Scientist: The target is glutaredoxin, with this sequence: MSQSVQEKIDSLVKNNKVLIFMKGTPQFPQCGFSAASVQILSSLGYPFEAVNVLEDFEIRQGVKEYANWPTIPQVYVDGEFIGGCDILIEMHNRGELKPLVEQAFAGEAVK

The starting binder is this nanobody: EVQLLESGGGEVQPGGSLRLSCAASGFTFSRAEMSWYRQAPGKQREWVSTIFSSGDTFYAESVKGRFTISRDNAKNTLYLQMSSLRAEDTAVYYCATELEYYGGYSSRFFTYWGQGTLVTVKP

Computed backbone of the complex, before any changes:
């Protein structure tokens, strides 16, 4: 069954505790904003999912409408849009990002 | 007009050091995020390092601990101090910035590139 691109994005956002839409992959980021964002997320010690928007033009354009946010990367925690690279850096530097991500994983049963 | 001009490339022996410079004009340098990229012959351009207006710095794993990015906002100049150079660091190094550009009724972000400076590390 086909989904609209917005439904596809919503599913990705809702089904992952921490999600980033980025240019490239965490192993091979394709811009400095995406690179900085994944390095911050990696430093927190929790898993995250990454979607490489360079592989899917509809997702690349659709996430801008989904979040009403014009740039890549976009970071989501527990289904909520947190921001792009600049906001992520600011939250991290203020010590606010790690507790937010920890709370998203709080009470999670390991299976 | 956004202009980025790299300099400081050259030939160097393995283990050597070089400092690259990027003279910038046509935008508010002190508020811009600045990056270095490199492209070896026959390969895709790869990200090397970024410094944000806040002073926060980030590095590709392949250069971490060997390269230092810095900026001088009074001189509108970006730097890359490279040390412990290896043959695999041979590439054209590019200065880059992503700036907001307003076209029509919506904002867009564009990446602006310098022409590059060649760094050759002899095998």
């Amino acid at each position: 069954m086909s989904q609209s691109v917005q439904e596809k994005i919503d599913s990705l956002v809702k089904n992952n505790k921490v999600l980033i839409f980025m240019k490239g992959t965490p192993q091979f980021p394709q811009c400095g904003f995406s690179a900085a964002s994944v390095q911050i997320l990696s430093s927190l010690g929790y898993p995250f999912e990454a979607v490489n928007v360079l592989e899917d033009f509809e997702i690349r354009q659709g996430v801008k409408e989904y979040a009403n946010w014009p740039t890549i990367p976009q970071v989501y925690v527990d289904g909520e849009f947190i921001g792009g690279c600049d906001i992520l850096i600011e939250m991290h530097n203020r010590g606010e990002l790690k507790p937010l991500v920890e709370q998203a994983f709080a009470g999670e049963a390991v299976k | 007009e956004v202009q980025l001009l790299e300099s400081g490339g050259g030939e160097v022996q393995p283990g050597g050091s070089l400092r690259l410079s990027c003279a910038a004009s046509g935008f508010t340098f002190s508020r811009a995020e600045m990056s270095w990229y490199r492209q070896a012959p026959g390969k895709q351009r790869e990200w090397v390092s970024t410094i944000f207006s806040s002073g926060d710095t980030f590095y590709a794993e392949s250069v971490k601990g060997r390269f230092t990015i810095s900026r001088d906002n009074a001189k509108n100049t970006l730097y890359l101090q490279m040390s412990s150079l290896r043959a695999e660091d041979t590439a054209v190094y590019y200065c880059a910035t992503e700036l907001e550009y307003y076209g029509g009724y919506s904002s867009r972000f564009f990446t602006y590139w310098g022409q590059g400076t060649l760094v050759t590390v002899k095998p």

How does it sit on the target?

Colleague: The prediction cannot place it reliably, so its contacts are unknown. All structures and outcomes here are computed, with nothing measured in a lab. Numbering runs sequentially along each chain rather than by an antibody scheme, and mutations are always in the binder.

Scientist: Weaker or stronger: the binder with Phe58→Trp, in CDR2?

Colleague: Weaker, by prediction. The larger ring may be harder to accommodate, but there is no dependable pose to check that against.

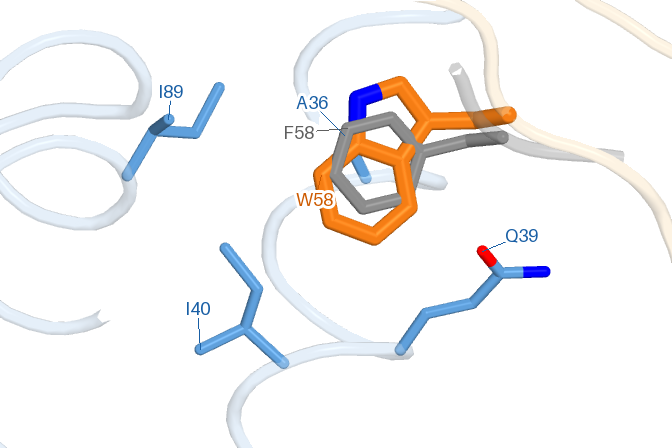
Phe58→Trp, with the old side chain gray, the new one orange, and target Ala36, Gln39, Ile40 and Ile89 blue. Throughout, dashed lines are the polar contacts of just the one model drawn; the description keeps to bonds found in a majority of the models.

Scientist: Would Phe52→Gly with Phe58→Tyr, both in CDR2, count as affinity-maturing?

Colleague: No, predicted affinity erodes. One site loses its ring and the other gains a hydroxyl, but with placement still uncertain, neither can be singled out.

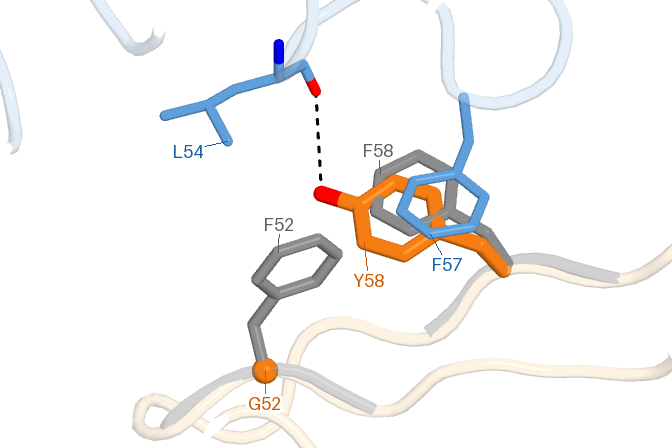
Phe52→Gly and Phe58→Tyr, the old binder overlaid on the new pose, with target Leu54 and Phe57.

Scientist: Does the CDR2 pair Thr50→His and Asp56→Gln bring stronger binding than the start?

Colleague: No, modelled binding weakens. The mutant adds bulk and drops a negative charge, though no trustworthy contacts show which matters.

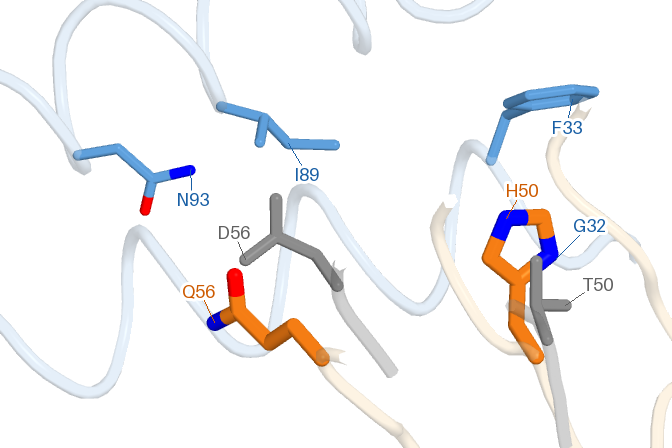
Thr50→His and Asp56→Gln, with target Gly32, Phe33, Ile89 and Asn93.

Scientist: Weaker or stronger with Phe58→Leu and its CDR2 neighbour Tyr59→Pro?

Colleague: Predicted weaker, with the pose unresolved. Two aromatic rings go, and proline removes a backbone hydrogen-bond donor; either could contribute.

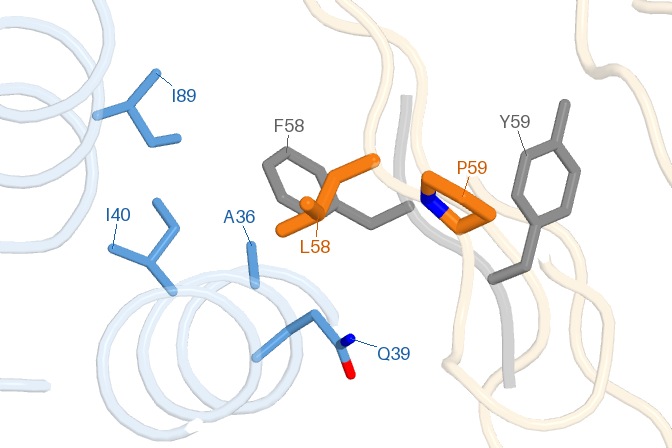
Phe58→Leu and Tyr59→Pro, with target Ala36, Gln39, Ile40 and Ile89.

Scientist: Would Phe52→Met, together with Glu98→Phe in CDR3, mature affinity?

Colleague: No, it is expected to erode. A ring becomes a flexible chain and an acid becomes a ring, but the structure is too uncertain to explain the loss.

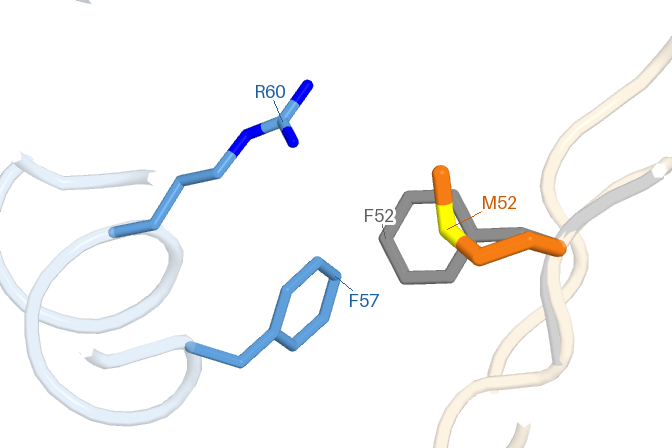
Phe52→Met, the old binder overlaid on the new pose, with target Phe57 and Arg60.

Scientist: Does Phe52→Leu with Phe58→Ala strengthen binding?

Colleague: No, computed binding weakens. Both shrink CDR2's hydrophobic surface, a possible cause that the unsettled pose cannot confirm.

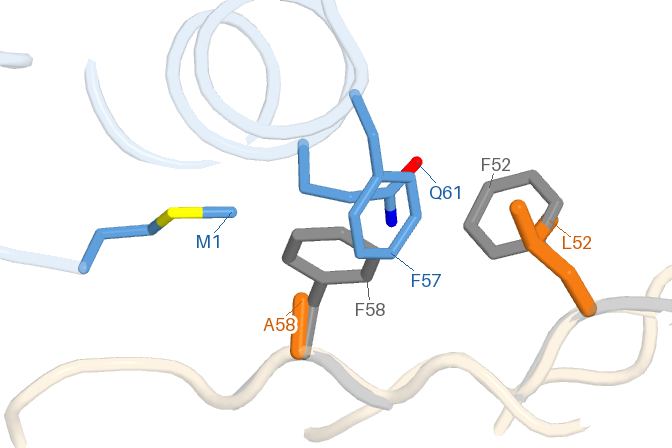
Phe52→Leu and Phe58→Ala, the old binder overlaid on the new pose, with target Met1, Phe57 and Gln61.

Scientist: Weaker or stronger with Asp56→Val alone?

Colleague: Weaker in the prediction. Contacts remain unclear, but this position may prefer an acid to a branched hydrophobic group.

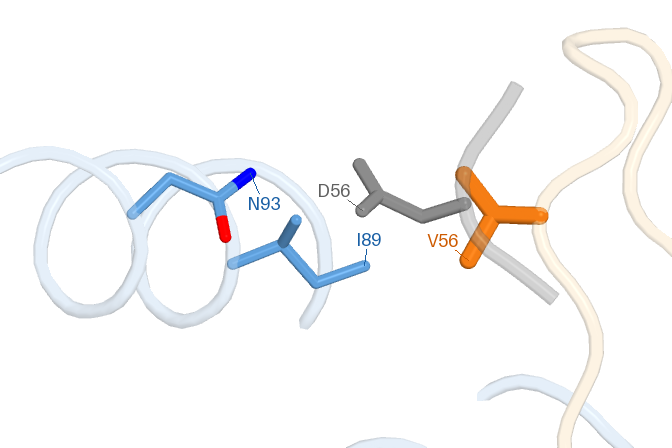
Asp56→Val, with target Ile89 and Asn93.

Scientist: Would Phe58→Val plus Glu98→Tyr be affinity-maturing?

Colleague: No, modelled affinity falls. CDR2 loses a ring while CDR3 trades a charge for one, and no reliable interface emerges to say why that hurts.

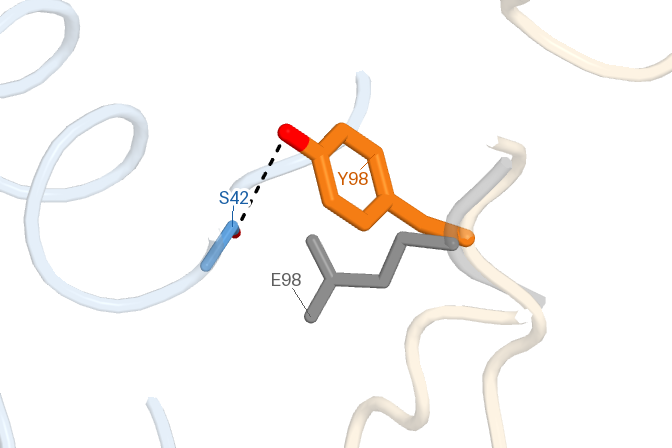
Glu98→Tyr, the old binder overlaid on the new pose, with target Ser42.

Scientist: Does Phe52→Trp with Tyr59→Leu give stronger binding?

Colleague: No, predicted binding weakens, so the start remains the best design so far. Both replacements are hydrophobic but differently shaped; without a firm pose, poor fit is only a guess.

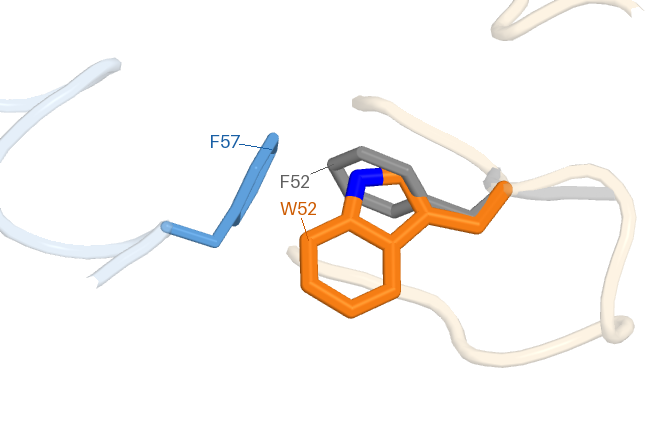
Phe52→Trp, the old binder overlaid on the new pose, with target Phe57.

Scientist: Weaker or stronger: Glu100→Arg with Arg108→Thr, both in CDR3?

Colleague: Stronger, as modelled, and both carry forward. The binder now has a defined pose, yet neither new residue holds a consistent target contact, so contacts do not explain the gain. Rearranging the loop's charges may help.

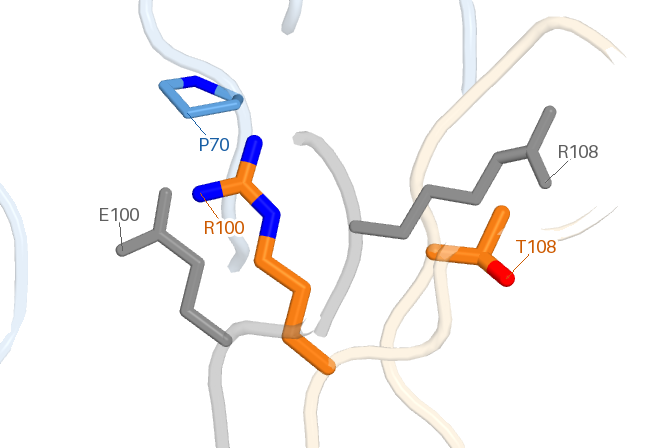
Glu100→Arg and Arg108→Thr, with target Pro70.

Scientist: In that design, Asp56 grazes target Ile89 and Asn93, while Phe58 rests against target Ala36, Ile40 and Ile89. Would Asp56→Gln with Phe58→Trp mature affinity?

Colleague: No, predicted affinity erodes and the pose becomes uncertain. Tryptophan also lost on its own, suggesting that this hydrophobic patch on the target's helices fits phenylalanine better, though glutamine may share the blame.

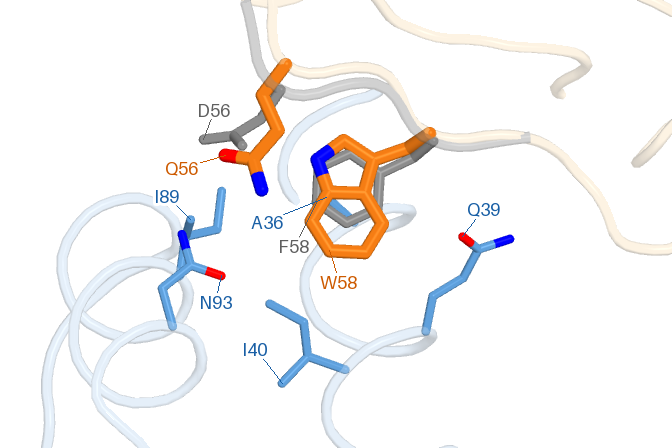
Asp56→Gln and Phe58→Trp, with target Ala36, Gln39, Ile40, Ile89 and Asn93.

Scientist: Phe52 nestles against target Phe33, Ala36, Cys85 and Ile89, and Tyr59's backbone hydrogen-bonds to target Gln39. Does Phe52→Gln with Tyr59→Asn bind more strongly than the best design so far?

Colleague: No, computed binding is far weaker, and the binder loses its clear placement. A polar amide probably suits Phe52's nonpolar surroundings poorly, although the two mutations are not separated.

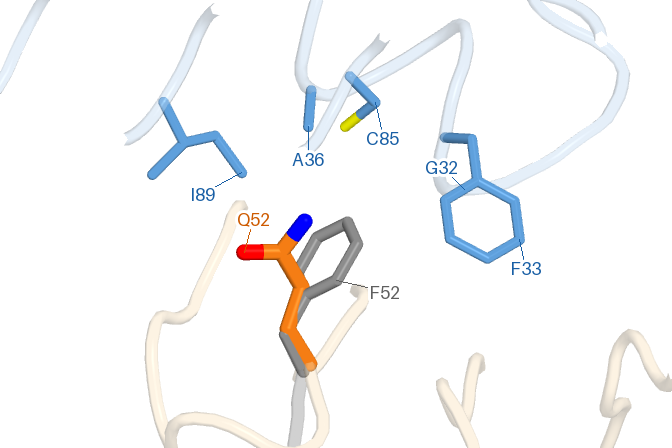
Phe52→Gln, the mutant overlaid on the earlier pose, with target Gly32, Phe33, Ala36, Cys85 and Ile89.

Scientist: Neither Ser106 nor Thr108 in CDR3 has a lasting target contact. Weaker or stronger with Ser106→Tyr and Thr108→Glu?

Colleague: Far stronger, by prediction, and both are kept. Glu108 forms salt bridges with target Lys23, Arg60 and Lys64, and binder Phe109 now meets target Phe33. Tyr106 finds no regular partner. Matching an acid to that basic cluster is the likely reason, but a contribution from tyrosine cannot be excluded.

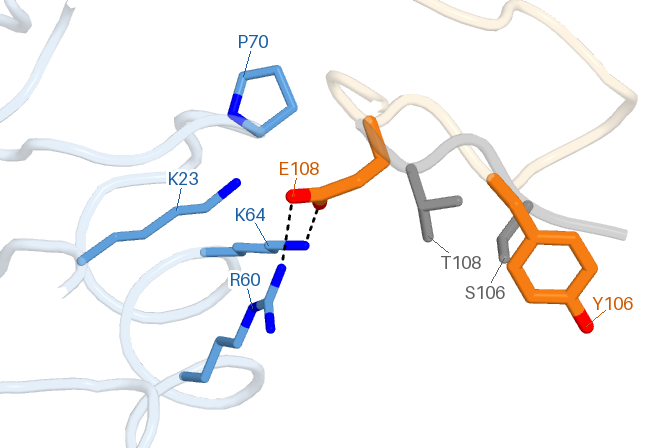
Ser106→Tyr and Thr108→Glu, with target Lys23, Arg60, Lys64 and Pro70.

Scientist: In CDR1, Glu33 lies against target Phe33, and Ser35 just brushes target Gly32. Would Glu33→Arg with Ser35→Met be affinity-maturing?

Colleague: No, expected affinity drops sharply, leaving no dependable pose. The longer side chains may crowd the target's helix, or the reversed charge may be unwelcome on a face with basic residues.

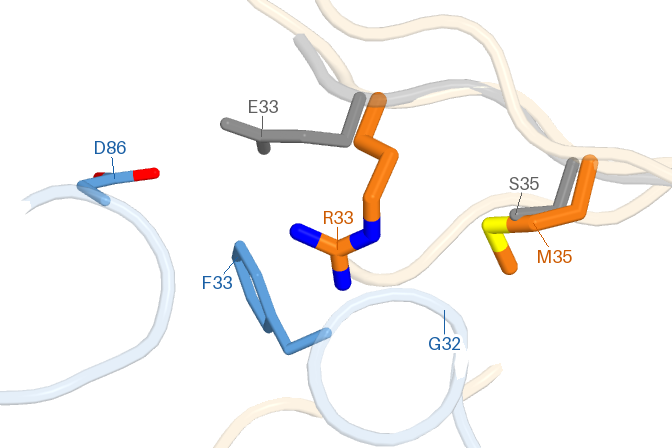
Glu33→Arg and Ser35→Met, with target Gly32, Phe33 and Asp86.

Scientist: Asp56 still skims target Ile89 and Asn93, and Phe109 in CDR3 leans on target Phe33 and Thr71. Does Asp56→Glu with Phe109→Asp bring stronger binding?

Colleague: Yes, stronger binding is predicted, making this the best design so far. Glu56 hydrogen-bonds to target Asn93, and Asp109 forms a salt bridge with target Arg60. Binder Glu98 also pairs with target Lys23, while binder Arg100 takes up the packing against target Phe33 and Thr71. Longer reach at 56 and better charge matching at 109 could both contribute.

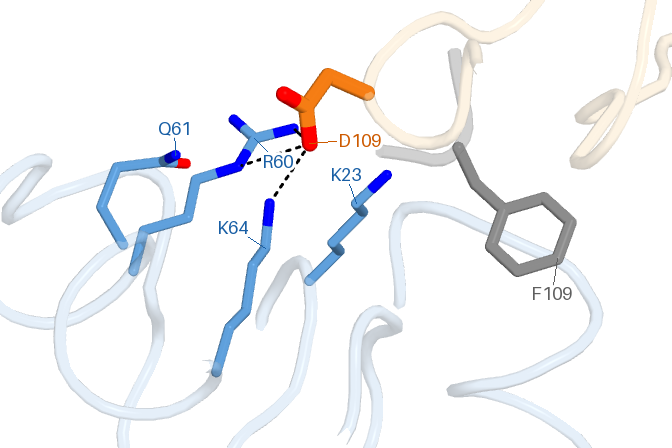
Phe109→Asp, the old binder overlaid on the new pose, with target Lys23, Arg60, Gln61 and Lys64.

Scientist: With Arg100 so placed, and Phe52 still on its hydrophobic patch, is the binder weaker or stronger with Phe52→Leu and Arg100→Asn?

Colleague: Far weaker in the model, and its position becomes doubtful. Both old residues touched target Phe33, so the smaller replacements probably leave that ring less well covered.

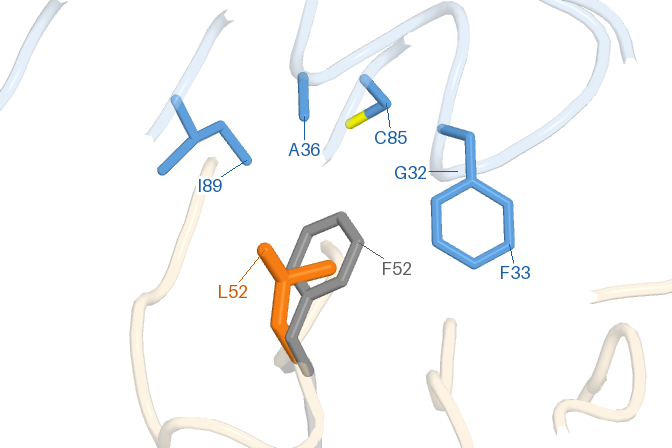
Phe52→Leu, with target Gly32, Phe33, Ala36, Cys85 and Ile89.

Scientist: In the best design so far, Glu108 has a salt bridge to target Lys64 and a backbone hydrogen bond to target Lys23. Would Glu108→Asp, with Phe52→Ser at the hydrophobic patch, mature affinity?

Colleague: No, predicted affinity erodes severely. Asp108 keeps the backbone bond, lies against target Lys23 and bridges to target Arg60 and Lys64, whereas Ser52 makes no stable contact. Losing the ring seems the likelier cause, though it is not isolated.

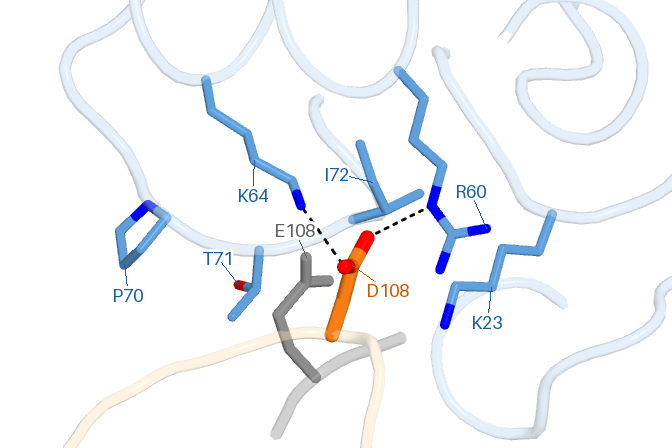
Glu108→Asp, with target Lys23, Arg60, Lys64, Pro70, Thr71 and Ile72.

Scientist: Ser35 only just reaches target Gly32. Does Ser35→Arg strengthen binding?

Colleague: No, modelled binding weakens greatly, even though arginine contacts target Cys31. The space is probably too tight for a long side chain, which would also fit the loss in the mutant carrying Met35.

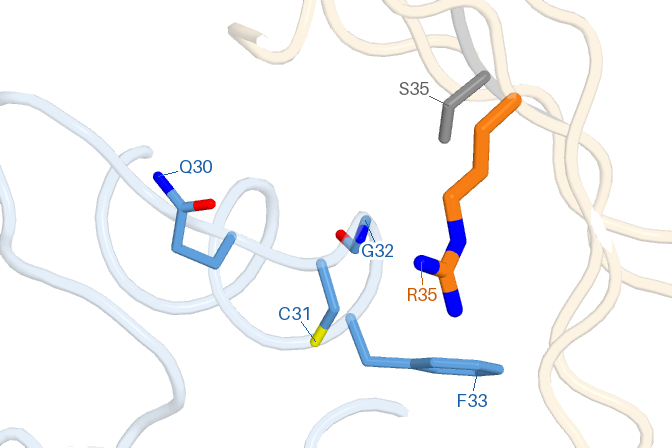
Ser35→Arg, with target Gln30, Cys31, Gly32 and Phe33.

Scientist: Tyr59 bonds to target Gln39 through its own backbone. Weaker or stronger with Tyr59→Thr?

Colleague: Predicted stronger, and it is kept. The same hydrogen bond remains, so contacts do not account for the gain. Threonine favors extended backbones and might steady this stretch.

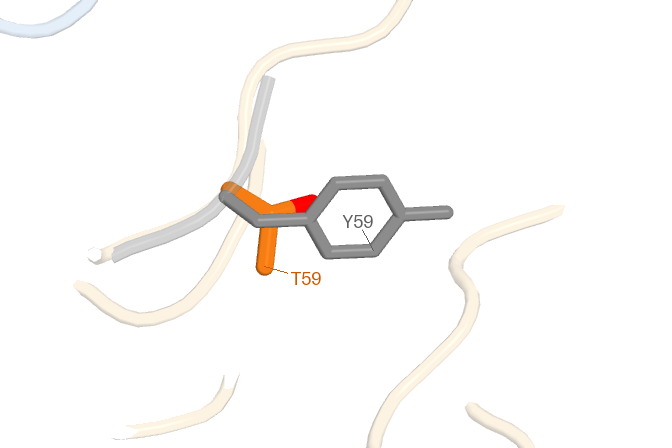
Tyr59→Thr, with no target residue near enough to draw.

Scientist: Which design is best overall?

Colleague: The one carrying Asp56→Glu, Tyr59→Thr, Glu100→Arg, Ser106→Tyr, Arg108→Glu and Phe109→Asp. It has a confidently modelled interface and is predicted to bind far better than the start: EVQLLESGGGEVQPGGSLRLSCAASGFTFSRAEMSWYRQAPGKQREWVSTIFSSGETFTAESVKGRFTISRDNAKNTLYLQMSSLRAEDTAVYYCATELRYYGGYYSEDFTYWGQGTLVTVKP

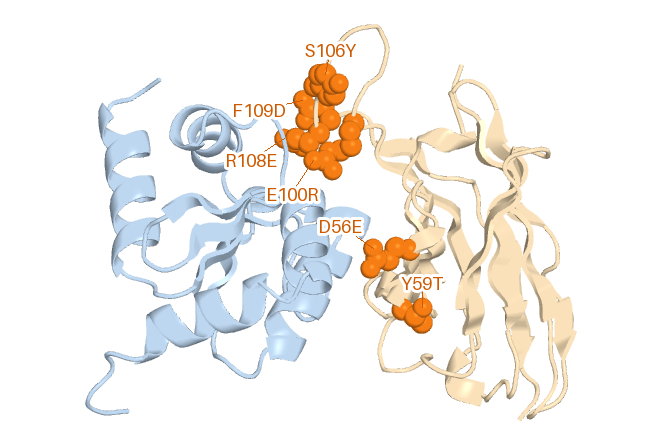
The final complex, target pale blue and binder pale orange, with side chains that differ from the start as orange spheres.

Scientist: So what does this target want from a binder?

Colleague: The predictions favor hydrophobic packing from CDR2 and acids from CDR3. Phenylalanines at binder positions 52 and 58 together cover target Phe33, Ala36, Ile40, Cys85 and Ile89. Binder Glu98, Glu108 and Asp109 complement target Lys23, Arg60 and Lys64, while binder Glu33 and Arg100 lie against target Phe33.

Around these, the models favor Glu56 reaching target Asn93, and threonine at 59 with its backbone bonded to target Gln39. The framework takes part too, though no mutant probes it: Tyr37 hydrogen-bonds to the target backbone from Gln30 to Gly32, Gln44 meets target Phe28, and Trp47 covers target Pro29 and Ala35.

They argue against a long side chain at 35, valine at 56 and tryptophan at 58. Every mutant replacing either CDR2 phenylalanine fares worse, although Phe52 is only ever changed alongside another residue. The favored binder keeps both rings, stays small at 35 and presents acids to the target's basic cluster.